# Substitutions in a nanobody designed against a DUF2007 domain-containing protein

Target, a DUF2007 domain-containing protein from Verrucomicrobiaceae: MRMLYKSHRSEIIGLYQSHLETLGIETMLKNQFTEGTWSTDPDCPELWVLDSQQYEQAVVALQQLGVS

Starting nanobody, numbered sequentially along the chain: QVQLQESGGGLVQAGGSLRLSCAASGRTDSIIIMGWFRQAPGKEREFVATISMKVDVTYYTDSVKGRFTISRDNAKNTVYLQMNSLKPDDTAVYYCAAIDLSSHLDSGSDSYDYWGQGTQVTVSS

The two are predicted to dock like this:
């Protein structure tokens, strides 16, 4: 497993996960829920690629969402 | 500068449908994500749905999955929220919001840079 992206916005993590899984890249969420409220928790939600060999492919896929 | 203008709100009976629109104007070429939030009286603003402006991908809060559909028309710089099977709990002011590319550059600091004025949706039982 390899960490790909962090955001305090879980909806952004969810959007990115949906994109990667459509492309056949399996992912896992970490810190989706922590003790305390998610809006005040300093832990960021994390998106992880399960197969480290797909990491570079996943990086390229995320670039499609934010940069040209 | 980007301006967002919502429309399509109104009064509808439970089980009914509404379609919201959000037209973006100004310098829209750097907008990467648009979405809908809602705020009921006395409650915090909550996420409803989001859509990428670059690829065909969407995400929804659990309470609206299967009932609401977000879509976009890039030629018109407009995002839509089709709301079906409406419930009284969906009553709120609905806000359109957008993320600029610059806010995406810092991991963990994504924020919505632009907001519309809101449109009222009222669902009666």

All structures and effects on binding described here are computed rather than measured.

## 1. V55I/S109E/Y112E

The first variant, V55I/S109E/Y112E, is predicted to bind about as well as the starting design, which remains the baseline. In CDR2, I55 touches target H19, Q64 and L65, as valine does. In CDR3, position 109 stays unengaged, while E112 gives up the tyrosine's packing on target R9 and hydrogen bond to E11. New contacts elsewhere, including a backbone hydrogen bond from binder T58 to target S18, may offset the losses.

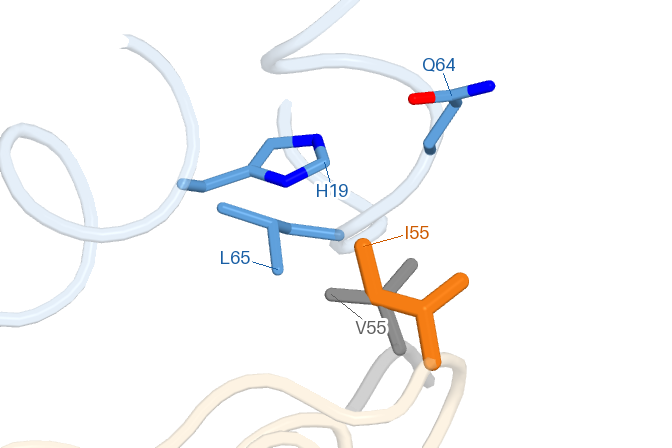
V55I beside target H19, Q64 and L65, with the old side chain gray, the new one orange and target residues blue. Here and below, any dashes link polar atoms that lie close in one sampled model; the text counts only contacts that most of the models share.

## 2. L101T/H104T

Predicted affinity for L101T/H104T shows no real departure from the baseline. Shortening these CDR3 side chains loosens contact with target G66 and removes the hydrogen bonds from H104 to target Y5 and Y16. Those bonds may be dispensable, although a shift in the pose complicates the comparison.

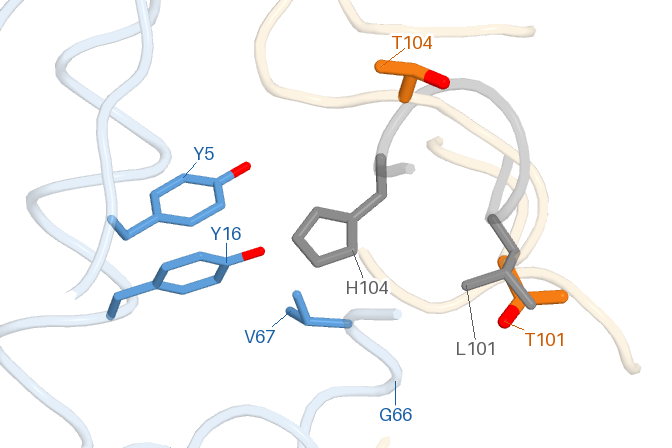
H104T and L101T with target Y5, Y16, G66 and V67.

## 3. I51N/S107G

With I51N/S107G, predicted binding stays put. Either residue at CDR2 position 51 only grazes target L15, and glycine at CDR3 position 107 gives up a marginal contact with target K6, so little appears to be at stake.

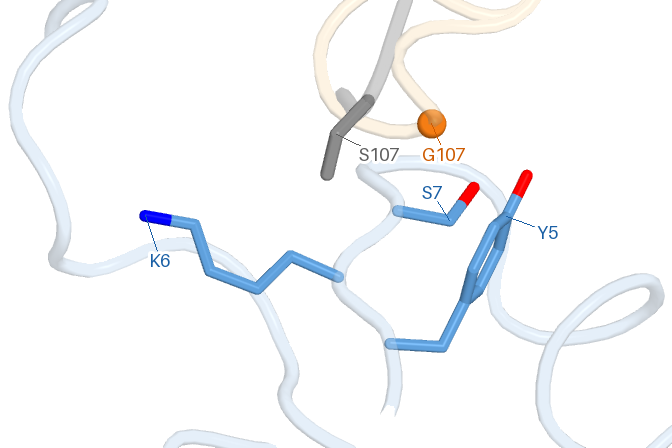
S107G near target Y5, K6 and S7.

## 4. D56P/S107Y/S111E

D56P/S107Y/S111E stabilizes the modelled complex and becomes the baseline. Y107 reaches far enough to pack against target K6, and E111 forms a salt bridge with target R9 where serine had no stable contact. Position 56 in CDR2 stays off the target. The two CDR3 contacts plausibly explain the gain, but their contributions cannot be separated.

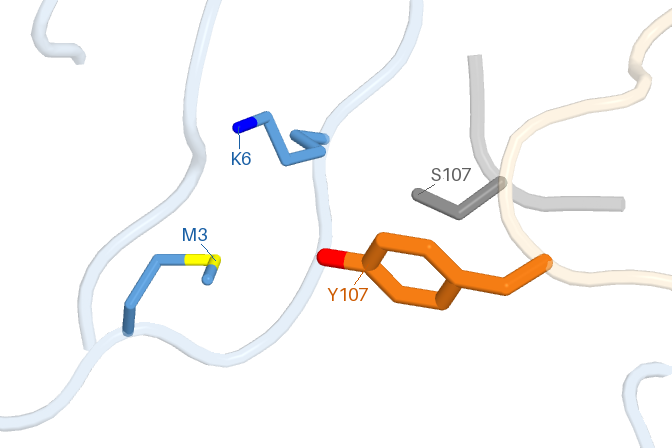
S107Y with target M3 and K6.

## 5. Y59V/Y112K

Consider next Y59V/Y112K, which is predicted to hurt binding severely. In the baseline, Y59 in CDR2 lies against target helix residues E11, G14 and L15, while Y112 contacts target R9 and E11. The variant has no reliable pose, so any explanation is tentative: valine may cover too little of the helix, and lysine would bring a positive charge near R9.

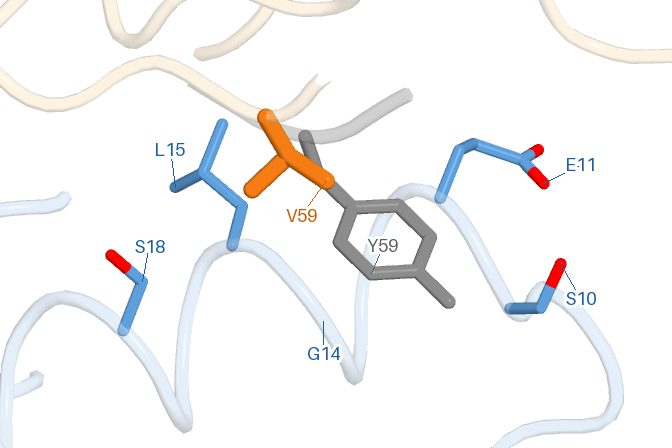
Y59V with target S10, E11, G14, L15 and S18.

## 6. L101D/S109Y

For L101D/S109Y, predicted affinity improves, and both substitutions are carried forward. Y109 packs against target H8, which serine does not engage, and the backbone of neighboring G108 gains a hydrogen bond to the same histidine. D101 only brushes target G66, and binder I99 loses contact with target I12. The new hold on H8 is the likelier source of the gain.

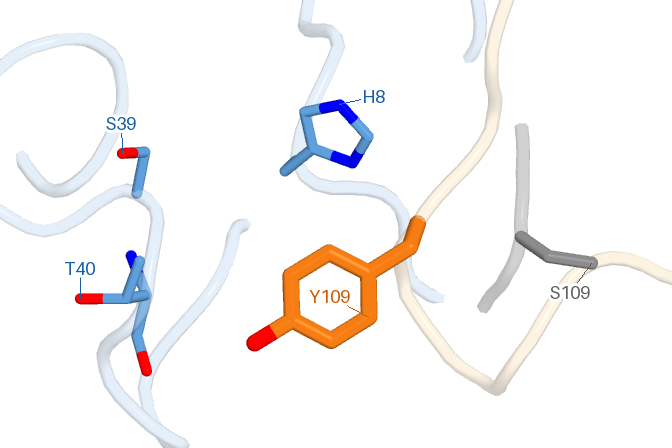
S109Y with target H8, S39 and T40, the old binder overlaid on the new pose.

## 7. G108S/Y109F

If G108S/Y109F is introduced, predicted binding drops sharply. Position 108 loses its backbone hydrogen bonds to target H8, and F109 leaves H8 for glancing contacts with target Y5, I12 and others. Binder D110 also rearranges, losing its bond to target Y5. The loop may need glycine's conformational freedom, tyrosine's hydroxyl, or both.

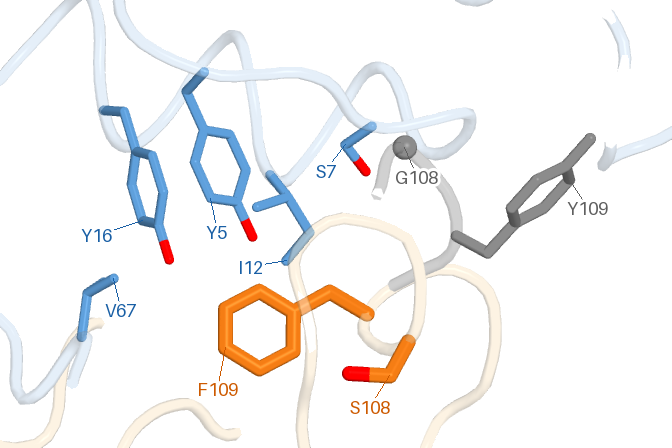
Y109F and G108S with target Y5, S7, I12, Y16 and V67, the old binder overlaid on the new pose.

## 8. Y109E/E111W

Y109E/E111W destabilizes the modelled complex. E109 barely reaches target H8, and W111 forfeits both the salt bridge to target R9 and a hydrogen bond to H8. An aromatic and an acidic residue are still present, but their order along the loop seems to matter.

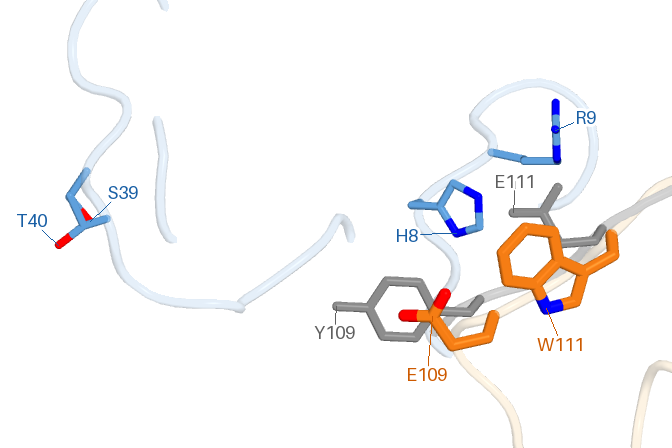
E111W and Y109E with target H8, R9, S39 and T40.

## 9. I33F/Y109H

Turning to I33F/Y109H, the prediction is weaker binding. F33 in CDR1 keeps the isoleucine's contacts with target I12 and L15 and adds Y16 and L65. However, H109 has no stable target contact, and G108 loses a bond to target H8. The extra hydrophobic contact apparently fails to compensate, though the bulk of F33 could itself be a cost.

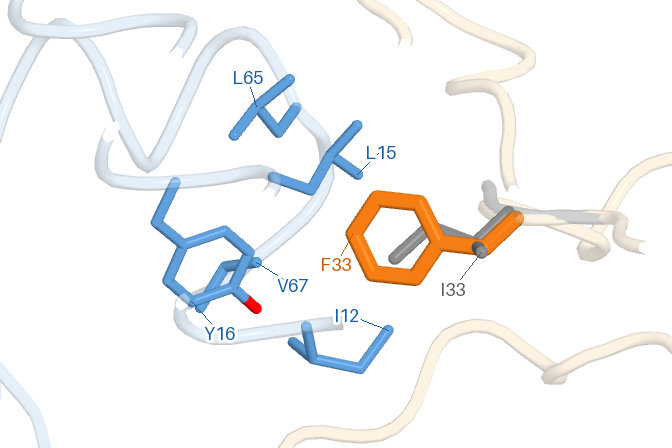
I33F with target I12, L15, Y16, L65 and V67.

## 10. I32R/D110Y

Predicted affinity for I32R/D110Y falls far below the baseline. R32 in CDR1 gains a hydrogen bond to target Y16 and contact with G66. Y110, however, loses the aspartate's hydrogen bonds to target Y5 and S7, retaining only a backbone bond to R9. Binder G108 and E111 also lose bonds to target H8, suggesting that the small carboxylate helps seat this stretch of CDR3.

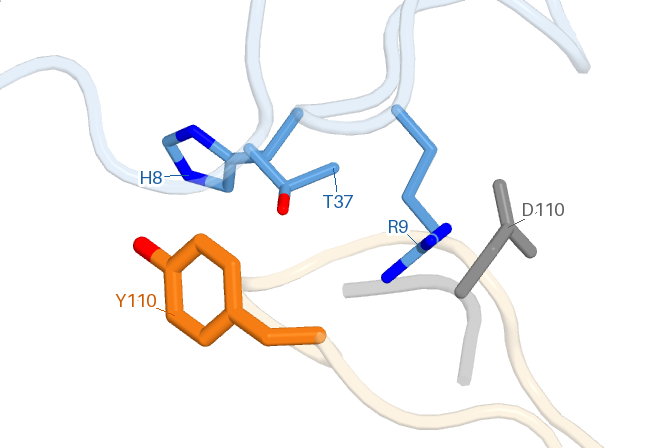
D110Y with target H8, R9 and T37, the old binder overlaid on the new pose.

## 11. S52M/V55L

With S52M/V55L in CDR2, predicted binding goes down steeply. M52 presses against target L15, Y16, H19 and L65, where serine makes only light contact. L55 keeps target H19 but loses Q64 and L65, and binder K54 also loses L65. Methionine may crowd its neighbors off the target, or leucine may fit less well than a β-branched residue.

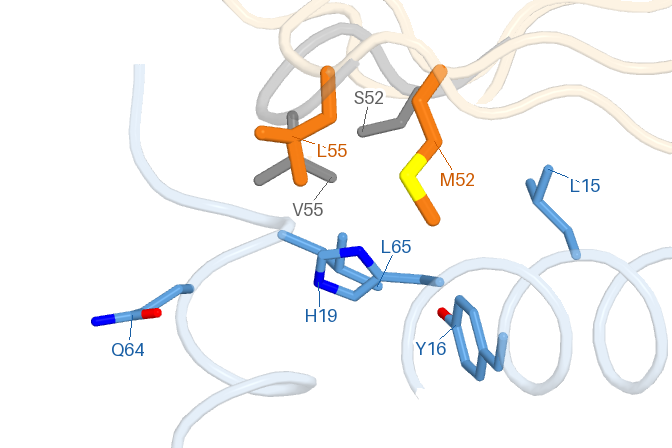
S52M and V55L with target L15, Y16, H19, Q64 and L65.

## 12. S52A/Y107L

S52A/Y107L leaves the stability of the modelled complex essentially unchanged, and the baseline stands. Alanine, small like serine, skims target L15 and L65. Y107 only grazes target K6 in this baseline, and L107 instead makes a backbone hydrogen bond to target S39, so the ring seems replaceable.

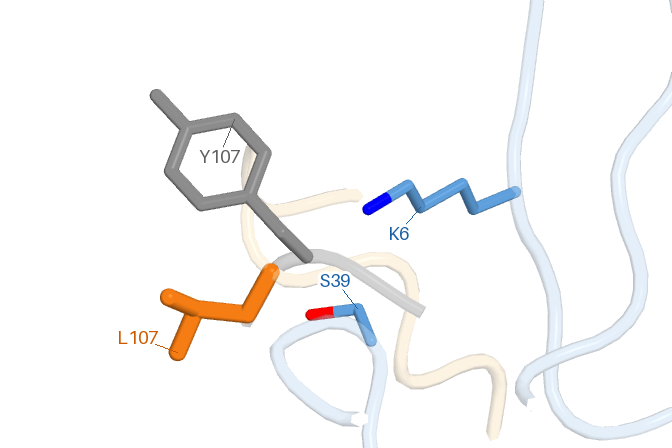
Y107L with target K6 and S39.

## 13. I33L/D110W

Next is I33L/D110W, which is predicted to weaken binding greatly. L33 keeps target L15 but loses I12. W110 still bonds to target Y5 and adds packing on V67, yet loses the bonds to S7 and H8. As with D110Y, binder G108 and E111 each lose a bond to target H8, again suggesting that a large ring disturbs the polar network.

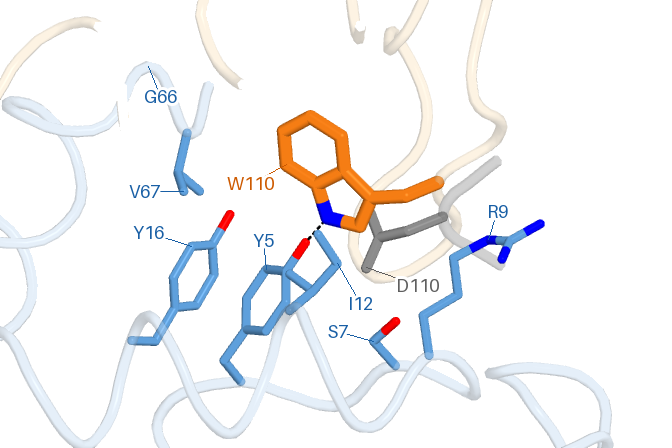
D110W with target Y5, S7, R9, I12, Y16, G66 and V67.

## 14. T58D/Y59W

Predicted affinity for T58D/Y59W is level with the baseline, which is retained. Position 58 remains at the margin of target L15 and S18. W59 covers target E11, G14 and L15 just as tyrosine does. Lacking a side chain, G14 probably leaves a flat patch on the helix that suits either ring.

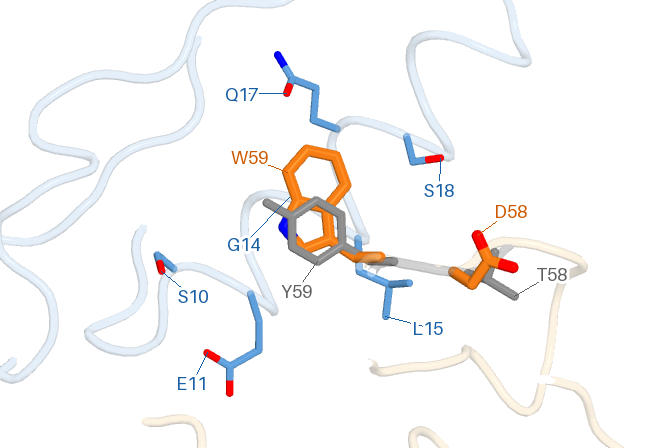
Y59W and T58D with target S10, E11, G14, L15, Q17 and S18.

## 15. T50Q/Y109N

If T50Q/Y109N is made, predicted binding goes down. Q50 in CDR2 keeps the threonine's contacts with target E11 and L15 and adds a hydrogen bond to the E11 backbone. N109 disengages, and binder G108 and D110 lose backbone bonds to target H8. The pattern suggests that Y109 also supports its neighbors' contacts.

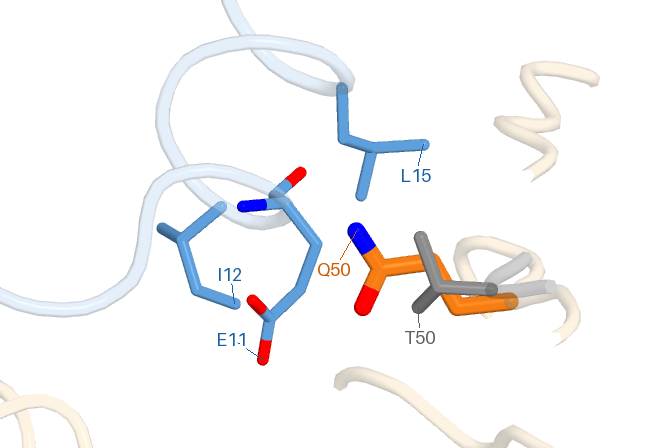
T50Q with target E11, I12 and L15.

## 16. Y59N/D110Q

Y59N/D110Q strongly destabilizes the modelled complex. N59 bonds to the backbone of target E11 and still touches G14 and L15, but offers no aromatic face. The longer, uncharged Q110 bonds to target Y5 and Y16 rather than Y5 and S7, and leaves I12. Binder E111 also loses its bond to target H8. Either substitution could account for the decline.

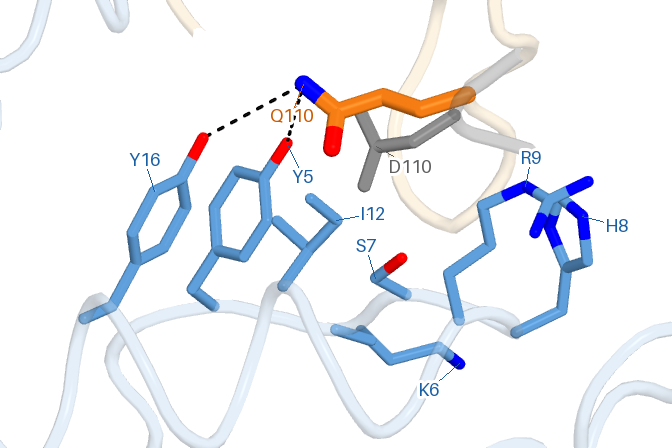
D110Q with target Y5, K6, S7, H8, R9, I12 and Y16.

## 17. T50R/L105I/Y112N

Consider T50R/L105I/Y112N, which is predicted to impair binding severely. No dependable pose emerges, so only the baseline contacts offer clues. Arginine may be too large where T50 meets target E11 and L15, and asparagine lacks the ring that Y112 lays against target R9. L105 in CDR3 has no stable target contact to lose.

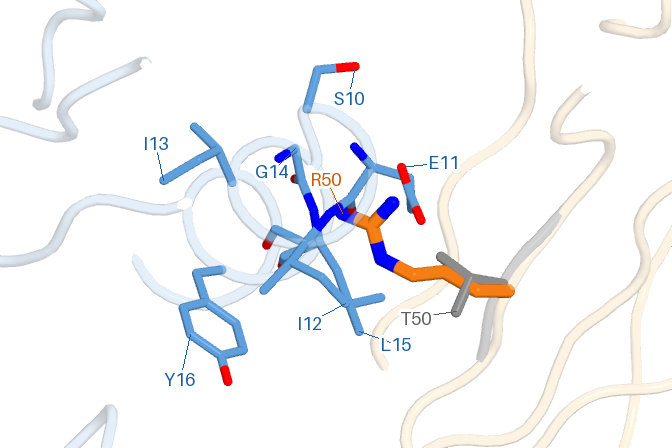
T50R with target residues S10 through Y16, the variant overlaid on the baseline pose.

## 18. D101I/L105K

For D101I/L105K, predicted affinity rises, making this the new baseline. I101 restores packing against target G66, and binder I33 gains contact with target Y16. A nonpolar side chain plausibly suits this spot better than a carboxylate. K105 stays off the target, although an indirect contribution cannot be excluded.

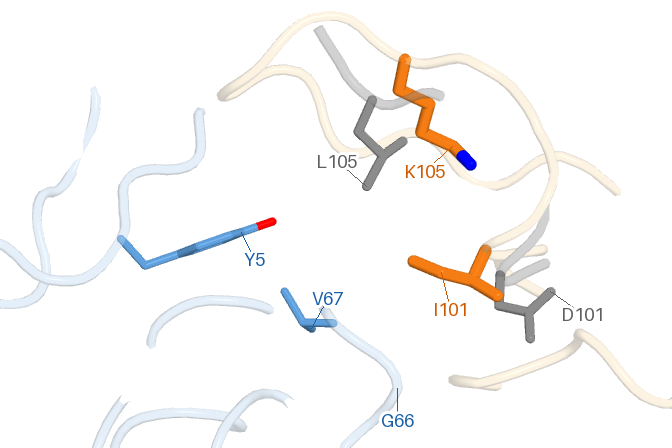
D101I and L105K with target Y5, G66 and V67.

## 19. V57W/I101S

With V57W/I101S, predicted binding falls steeply, and no trustworthy pose is found. In the baseline, V57 in CDR2 sits against target L15 and H19, and I101 against G66. Because threonine and aspartate are tolerated at 101 in earlier variants, crowding by W57 is the more likely cause, though this is not isolated.

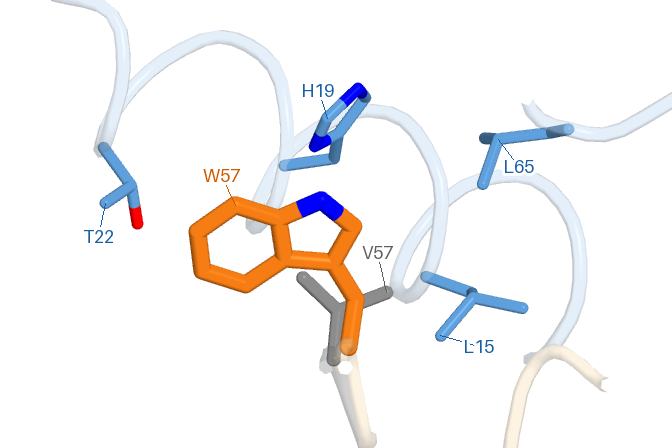
V57W with target L15, H19, T22 and L65.

## Final design and interface preferences

The best design is variant 18, which carries D56P/L101I/L105K/S107Y/S109Y/S111E relative to the start. It is predicted to bind far better than the starting nanobody, with moderate confidence in the modelled interface.

Final sequence: QVQLQESGGGLVQAGGSLRLSCAASGRTDSIIIMGWFRQAPGKEREFVATISMKVPVTYYTDSVKGRFTISRDNAKNTVYLQMNSLKPDDTAVYYCAAIDISSHKDYGYDEYDYWGQGTQVTVSS

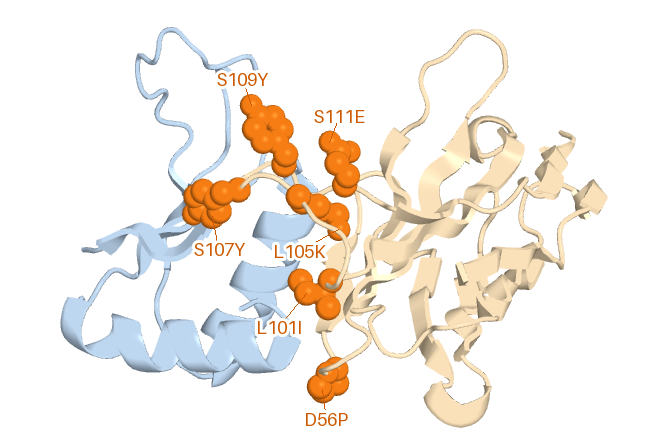
The final complex, with the target pale blue, the binder pale orange and side chains that differ from the start as orange spheres.

Because every variant combines substitutions, preferences at single positions are inferences. Against the target's S7–H8–R9 loop, the predictions favor a closely matched CDR3: glycine at 108 for backbone bonding to H8, tyrosine at 109 to pack on H8, aspartate at 110 to bond with Y5 and S7, and glutamate at 111 to pair with R9. Binder Y112 adds contacts with target R9 and E11, although one variant tolerates its loss. Position 107 is more permissive.

Against the target's helices and adjoining G66, the predictions favor mostly compact hydrophobic residues: isoleucine at 33 for I12, L15 and Y16, valine or isoleucine at 55 for H19, Q64 and L65, valine at 57 for L15 and H19, and isoleucine at 101 for G66. Position 59 is best kept as tyrosine or tryptophan over target G14, and position 52 as serine or alanine.

The predictions argue against bulky residues at binder positions 50, 52 and 57, small residues at 59, and replacement of D110. Above all, they disfavor changes that loosen CDR3's hold on target H8 and R9, even when new contacts appear elsewhere.